# Fitting a nanobody to the edge of a cupin sheet

The exposed edge of a β-sheet poses an awkward chemical problem. Its backbone offers hydrogen bonds, but water already satisfies them, and the side chains around it mix greasy surfaces with charges of both signs. A binder has to repay the cost of displacing that water.

Here the edge belongs to a cupin domain-containing protein from Eubacteriales, and the binder is a 126-residue nanobody. Nothing here is measured: every structure and every outcome is a computed prediction.

The target sequence: MIKKQEELKVTVTEKAKGGEGVFVNEHVLVGDEFFGKGRLYAKCKLAPGHSVGNHTHTGEMEVCYFLSGEGTVECDGVETKVKAGDVNLVNPGENHAVINTGNEDLVYMALILYA

The starting nanobody: EVQLVESGGGLVQPGGSLRLSCAASGRTESIQEMAWFRQAPGQEREFVAGIEFEYNSLLYADSVRGRFTNSRDNSKNTLYLQMNSLRAEDTAVYYCAADVEGDFFTSPGEGAADYWGQGTLVTVSS

In silico complex, binder last:
Amino acid sequence: MIKKQEELKVTVTEKAKGGEGVFVNEHVLVGDEFFGKGRLYAKCKLAPGHSVGNHTHTGEMEVCYFLSGEGTVECDGVETKVKAGDVNLVNPGENHAVINTGNEDLVYMALILYA
Amino acid sequence: EVQLVESGGGLVQPGGSLRLSCAASGRTESIQEMAWFRQAPGQEREFVAGIEFEYNSLLYADSVRGRFTNSRDNSKNTLYLQMNSLRAEDTAVYYCAADVEGDFFTSPGEGAADYWGQGTLVTVSS
């Protein structure tokens, strides 16, 4: 089967995980398409100054693979700049926040798999 | 176990407003997320709006953002959906759903819900 981009489910989260502004997800996989192995595979977008607040992944991992823009990932109070091609790997029990500290949209693929 | 009871459905004109309520009872302390889904005749059930309880993040399908507002009253274990600027394509049975594992927000499909209400019919006549 082929999913055309215009048919993808799009969701908008306000103040995601206590962050600022809106977090836009274009979902590649939904529901039973994960076969119970994960819960997120989406193209994610944050406008300048928008963020996903710091949160901890329990019993799961997350990969954020950055495609365009610039931002900052925060973990345990330590801020690290990220850009296109960079990867934020969050192992079970770890935390992160994702902040668009740049001037253009921060776009990345997000994948959450269960441990 | 958790029981969900929807109310507030009815007949409304295009451009009108309607407020849905979902009362949760039973072992509600285990609920981590609640959401509204809807199903039009001959269509798959689709996600509409949700709230996760840990951070109070509000999630919307793009098609309803700006028109629908999800809110929660913890003291009454009640989820509300305020629907404004209603259109004919909003006609559907609206279902309240709850999840104890927190999967709605990242996998917006009906398979994520642990509990469902019976549904309430919203008809937008044109």

Residues are numbered sequentially, without an antibody numbering scheme. In the starting model, the backbones of binder Leu58, Tyr60 and Asp62 pair with those of target Glu14, Val12 and Val10. The binder's CDR2 loop meets the target loop around Lys17, while CDR3 reaches target Arg39. Each variant is compared with the reference, meaning the best design so far, and its swaps carry forward only if it becomes the new reference.

## CDR2 and the paired strand

Predicted binding under Tyr55→Val in CDR2 and Asp103→Trp in CDR3 is severely impaired. In the reference, Tyr55 rests against target Lys17, and Asp103 only grazes target Arg39 and Tyr114. The variant cannot be placed reliably on the target, so there are no new contacts to inspect. Either the loss of a broad ring or the arrival of a bulky tryptophan could be responsible.

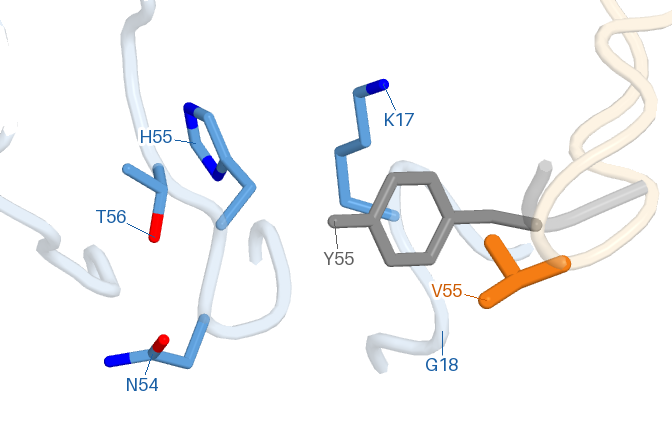
Tyr55→Val, with the old side chain in gray, the new one in orange and target residues, including Lys17 and Gly18, in blue. Each close-up shows one of several predicted models, with close polar atoms joined by dashes; the discussion ignores those that don't recur across predictions.

With Leu58→Lys in CDR2 and Thr106→Glu in CDR3, modelled binding goes up. Position 58 keeps its backbone hydrogen bond to target Glu14. Where Thr106 hydrogen-bonds to target Arg39 and lies against it and Leu40, Glu106 forms a salt bridge with that arginine. Pairing opposite charges is a plausible source of the gain, though the two swaps cannot be separated. This variant becomes the reference.

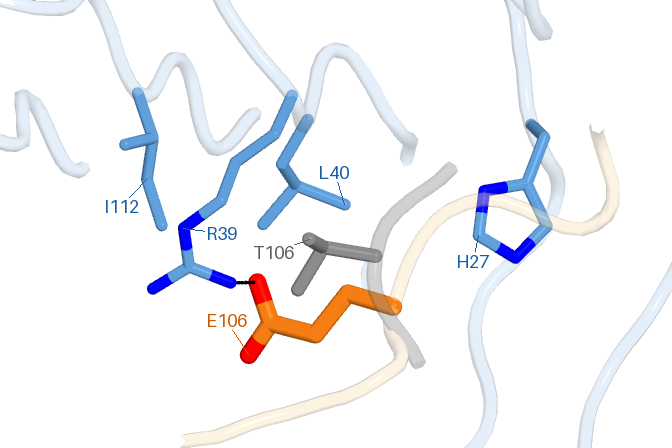
Thr106→Glu beside target His27, Arg39, Leu40 and Ile112.

Tyr55→Leu greatly weakens predicted binding. Leucine still touches target Lys17 and also reaches Gly18. Elsewhere, binder Asp103 gains packing and a backbone hydrogen bond with target Arg39, and binder Pro108 settles against target Thr11. These added contacts do not explain the loss. Perhaps a flat aromatic ring suits lysine's long chain and positive tip in a way that leucine cannot match.

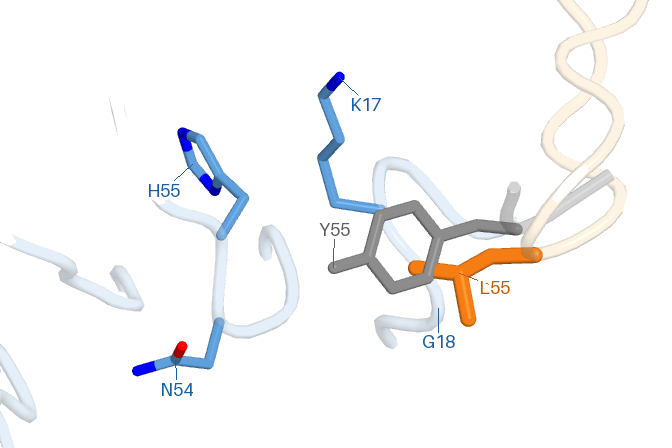
Tyr55→Leu beside target Lys17, Gly18, Asn54 and His55.

With Lys58→Thr, the nanobody is expected to bind far more loosely. The backbone bond to target Glu14 survives, and threonine even adds a hydrogen bond to that residue, so the contacts offer no clear cause. One possibility is that the long, positive lysine complements the nearby glutamate without forming a steady salt bridge. Lys58 stays.

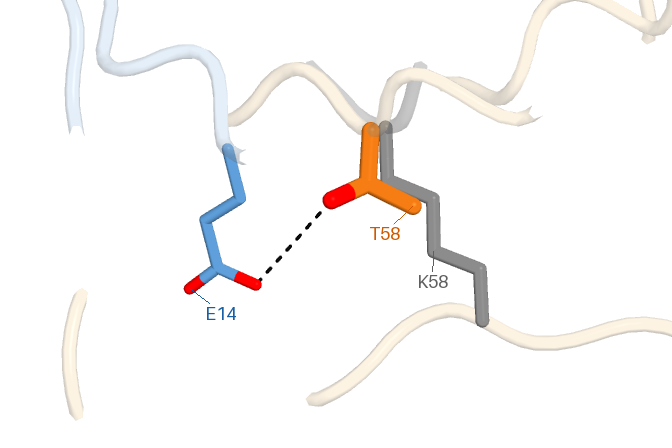
Lys58→Thr next to target Glu14.

## CDR3 and the rim of the site

For Ser107→Gly in CDR3, computed binding improves relative to the reference. Serine leans on target Arg39, whereas glycine hardly reaches it, so the gain does not seem to come from added contact there. Glycine allows backbone angles that other residues find costly, which may help the loop settle between binder Glu106 and Pro108. Gly107 is carried forward.

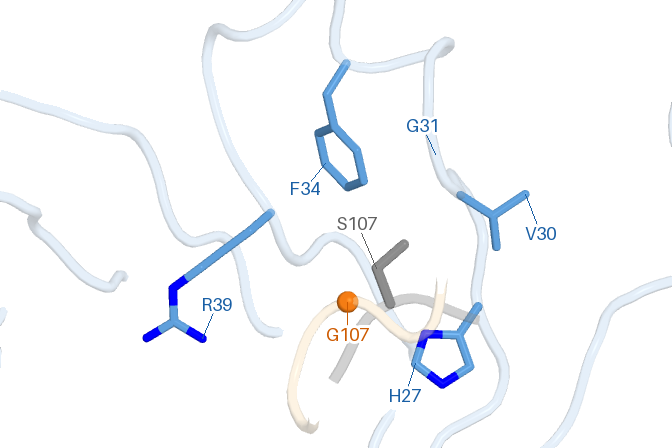
Ser107→Gly among target His27, Val30, Gly31, Phe34 and Arg39.

Predicted binding under Glu52→Asp in CDR2 and Gly111→Asp in CDR3 is roughly preserved. Neither acid at position 52 has a lasting contact with the target. Gly111 has none either, but Asp111 comes close to target Asp32. The like charges carry no obvious net cost, perhaps because water screens them. The reference stands.

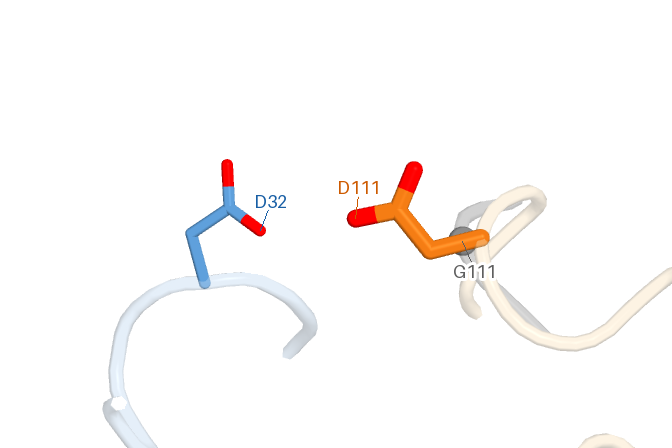
Gly111→Asp near target Asp32.

## Around the target's Lys17 loop

With Ser57→Pro in CDR2 and Asp103→Gly, modelled binding goes down sharply. In the reference, Ser57 hydrogen-bonds to the backbone of target Lys15 and Lys17. Asp103 now lies against target Arg39 and forms a salt bridge with it, although it also sits near the like-charged target Glu60. The variant yields no trustworthy complex. Proline has neither a hydroxyl nor a backbone NH to donate, and glycine has no charge, so both swaps could contribute.

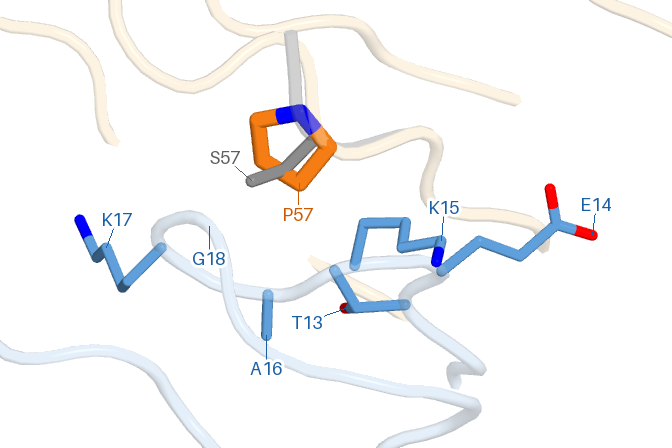
Ser57→Pro, laid onto the earlier design's pose, beside target Thr13 through Gly18.

For Asn56→Gly in CDR2 and Ala113→Val in CDR3, computed binding persists essentially unchanged. Neither position holds a steady contact with the target before or after. Position 56 lies between two contacting residues, a reminder that neighbors in sequence can have very different jobs. Neither swap is kept.

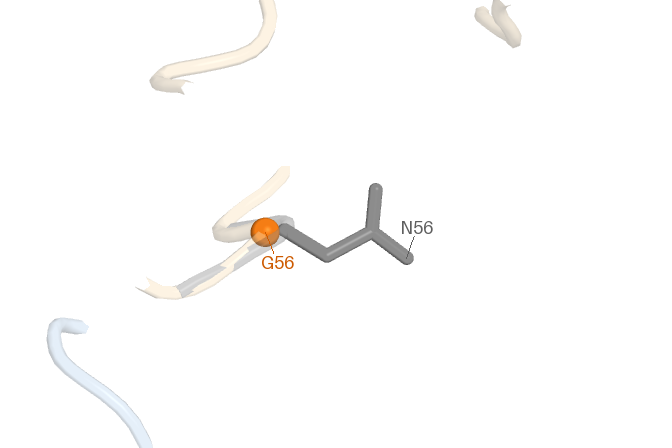
Asn56→Gly, with no target residue close enough to be drawn.

Ser57→Val drastically weakens predicted binding. Serine's hydrogen bonds to the backbone of target Lys15 and Lys17 give way to a model with no dependable binding arrangement. Because this swap comes alone, it shows that position 57 matters in its own right. Valine replaces a small polar group with a branched hydrocarbon, which probably crowds the target loop and leaves its backbone without a partner.

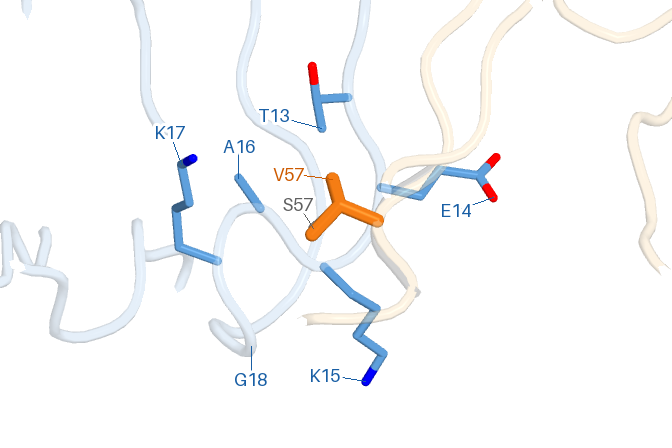
Ser57→Val, laid onto the earlier design's pose, with the target segment containing Lys15 and Lys17.

Carrying Tyr55→Met and Ser57→Thr, the nanobody is expected to hold the target much more loosely. The reference meets target Lys17 with a ring and the loop's backbone with a serine, while the variant finds no convincing placement. Threonine keeps a hydroxyl, and its extra methyl may not fit. However, the loss of the ring at position 55 could account for the result by itself.

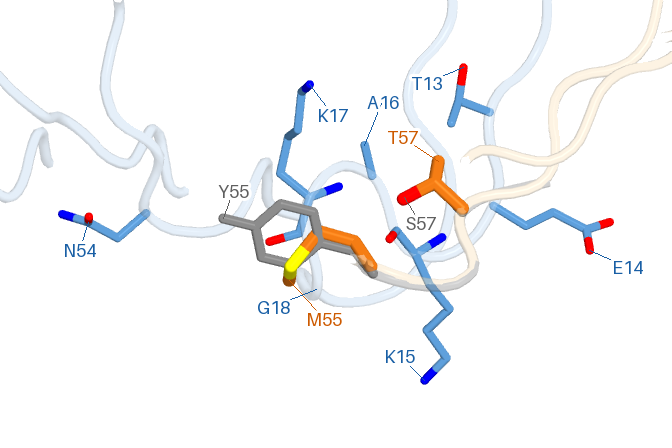
Ser57→Thr and Tyr55→Met, laid onto the earlier design's pose, near target Lys15, Lys17, Gly18 and Asn54.

Predicted binding under Tyr55→His and Asp103→Pro is largely preserved. The binder's new histidine rests on target Lys17, as tyrosine does. Pro103 stays against target Arg39, giving up the salt bridge but also removing the like charge near target Glu60. The result fits the idea that position 55 needs an aromatic ring, although the two swaps might offset each other. The reference keeps Tyr55 and Asp103.

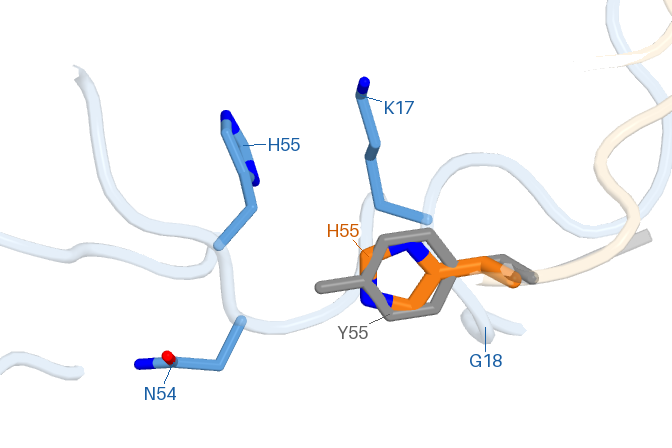
Binder Tyr55→His beside target Lys17, Gly18, Asn54 and the target's own His55.

With Tyr55→Glu and the CDR3 swap Gly109→Asn, modelled binding drops steeply. Glu55 still lies against target Lys17, but no salt bridge appears despite the opposite charges. Position 109 just brushes target Gly31 either way. Given the leucine result, the missing ring is the likelier cause, though asparagine may share the blame.

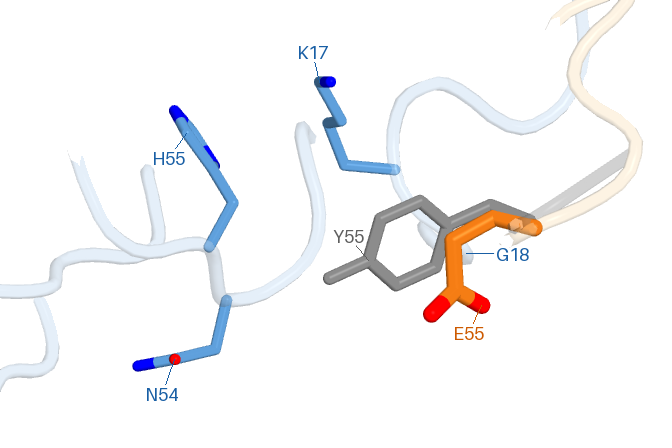
Tyr55→Glu beside target Lys17, Gly18, Asn54 and His55.

For Ser57→Trp and Asp103→Met, computed binding deteriorates badly relative to the reference. The nanobody docks differently: Trp57 lies against target His27, Val30 and Gly31, away from the Lys15 and Lys17 backbone that serine holds. Met103 has no steady contact to replace aspartate's salt bridge with target Arg39. Tryptophan is probably too large for serine's niche, and its new contacts accompany a poorer predicted complex.

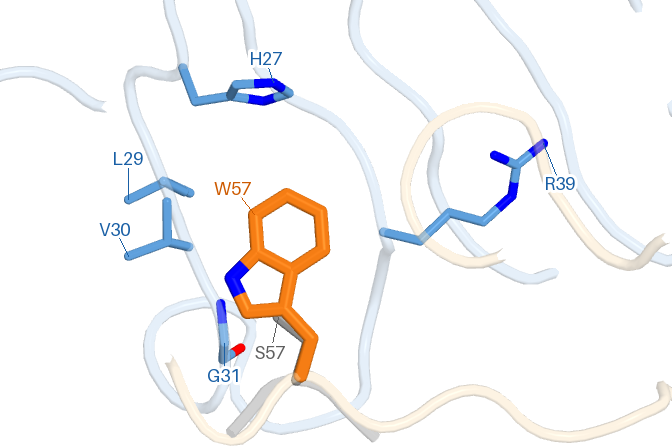
Ser57→Trp, with the old binder laid onto the new pose, near target His27, Leu29, Val30, Gly31 and Arg39.

## The periphery of CDR3 and CDR1

Phe104→Ala and Gly109→Thr, both in CDR3, together strengthen predicted binding. Position 104 has no lasting target contact with either side chain, and position 109 still only skims target Gly31. The visible change is elsewhere, as binder Asp103 gains a salt bridge with target Lys17. The swaps may act indirectly by reshaping CDR3, and neither can be credited alone. Both enter the reference.

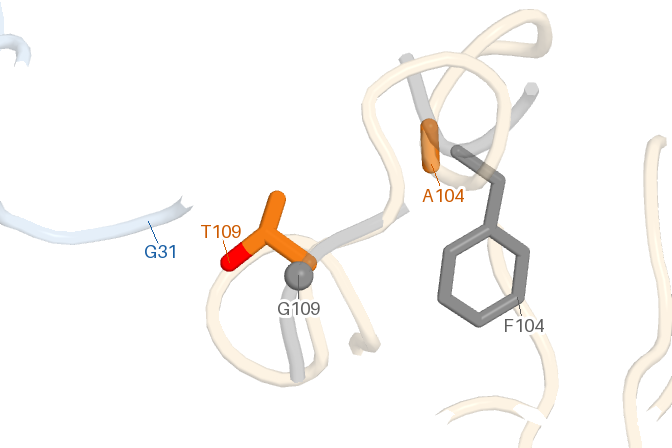
Gly109→Thr and Phe104→Ala, shown with target Gly31.

With Gln32→Lys in CDR1 and Glu101→Arg in CDR3, the nanobody is expected to bind about as tightly as the reference. Neither position engages the target steadily, before or after. The salt bridge between binder Asp103 and target Lys17 disappears without an evident penalty, which cautions against treating it as the whole explanation for the previous gain. These swaps are not kept.

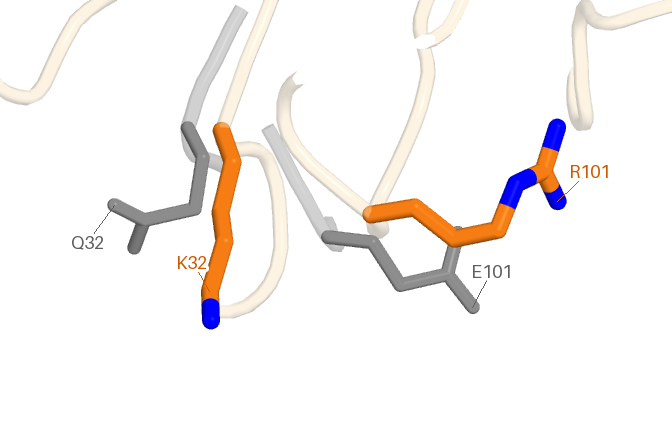
Gln32→Lys and Glu101→Arg, with no target residue near enough to be drawn.

## The whole interface

The best design overall carries Leu58→Lys, Phe104→Ala, Thr106→Glu, Ser107→Gly and Gly109→Thr. It is predicted to bind far better than the starting nanobody, and its interface is modelled with confidence.

Its sequence: EVQLVESGGGLVQPGGSLRLSCAASGRTESIQEMAWFRQAPGQEREFVAGIEFEYNSKLYADSVRGRFTNSRDNSKNTLYLQMNSLRAEDTAVYYCAADVEGDAFEGPTEGAADYWGQGTLVTVSS

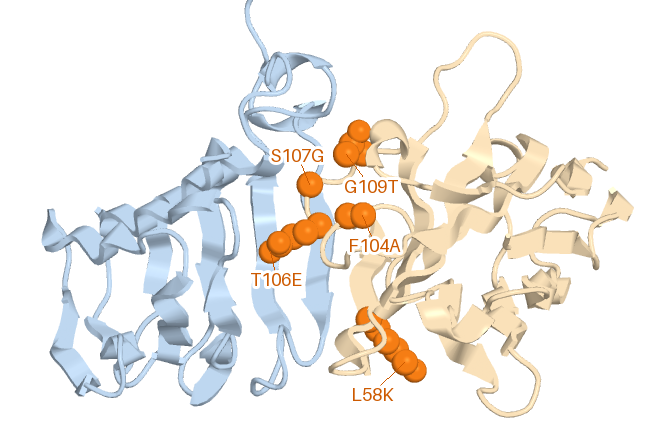
The final complex, with the target in pale blue, the binder in pale orange and the side chains that differ from the start as orange spheres.

The predictions favor a binder that extends the target's sheet, pairing the backbones of its Lys58, Tyr60 and Asp62 with target Glu14, Val12 and Val10. Side chains matter even here, as lysine far outperforms threonine at position 58. Around this seam, binder Phe47 and Leu59 cover target Thr11 and Thr13, while binder Arg65 lies across target Val12 and Val22 and forms a salt bridge with Glu14.

In CDR3, the favored arrangement is an acidic Glu106 paired with target Arg39, a glycine at 107 making a backbone hydrogen bond with target His27, and Pro108 against target Thr11 and His27. Binder Ala104 and Thr109 help as a pair. Asp103 contacts target Lys17 and Arg39, but its charge may be dispensable.

At the target's Lys17 loop, the models prefer an aromatic ring at binder position 55 and a small, hydrogen-bonding serine at 57. They argue against aliphatic or acidic replacements for that ring and against branched, bulky or proline replacements for the serine, most directly for Leu55 and Val57, which are each tested alone. They also warn against judging a swap by its added contacts, since a variant can touch more of this target and still be predicted to bind far more weakly.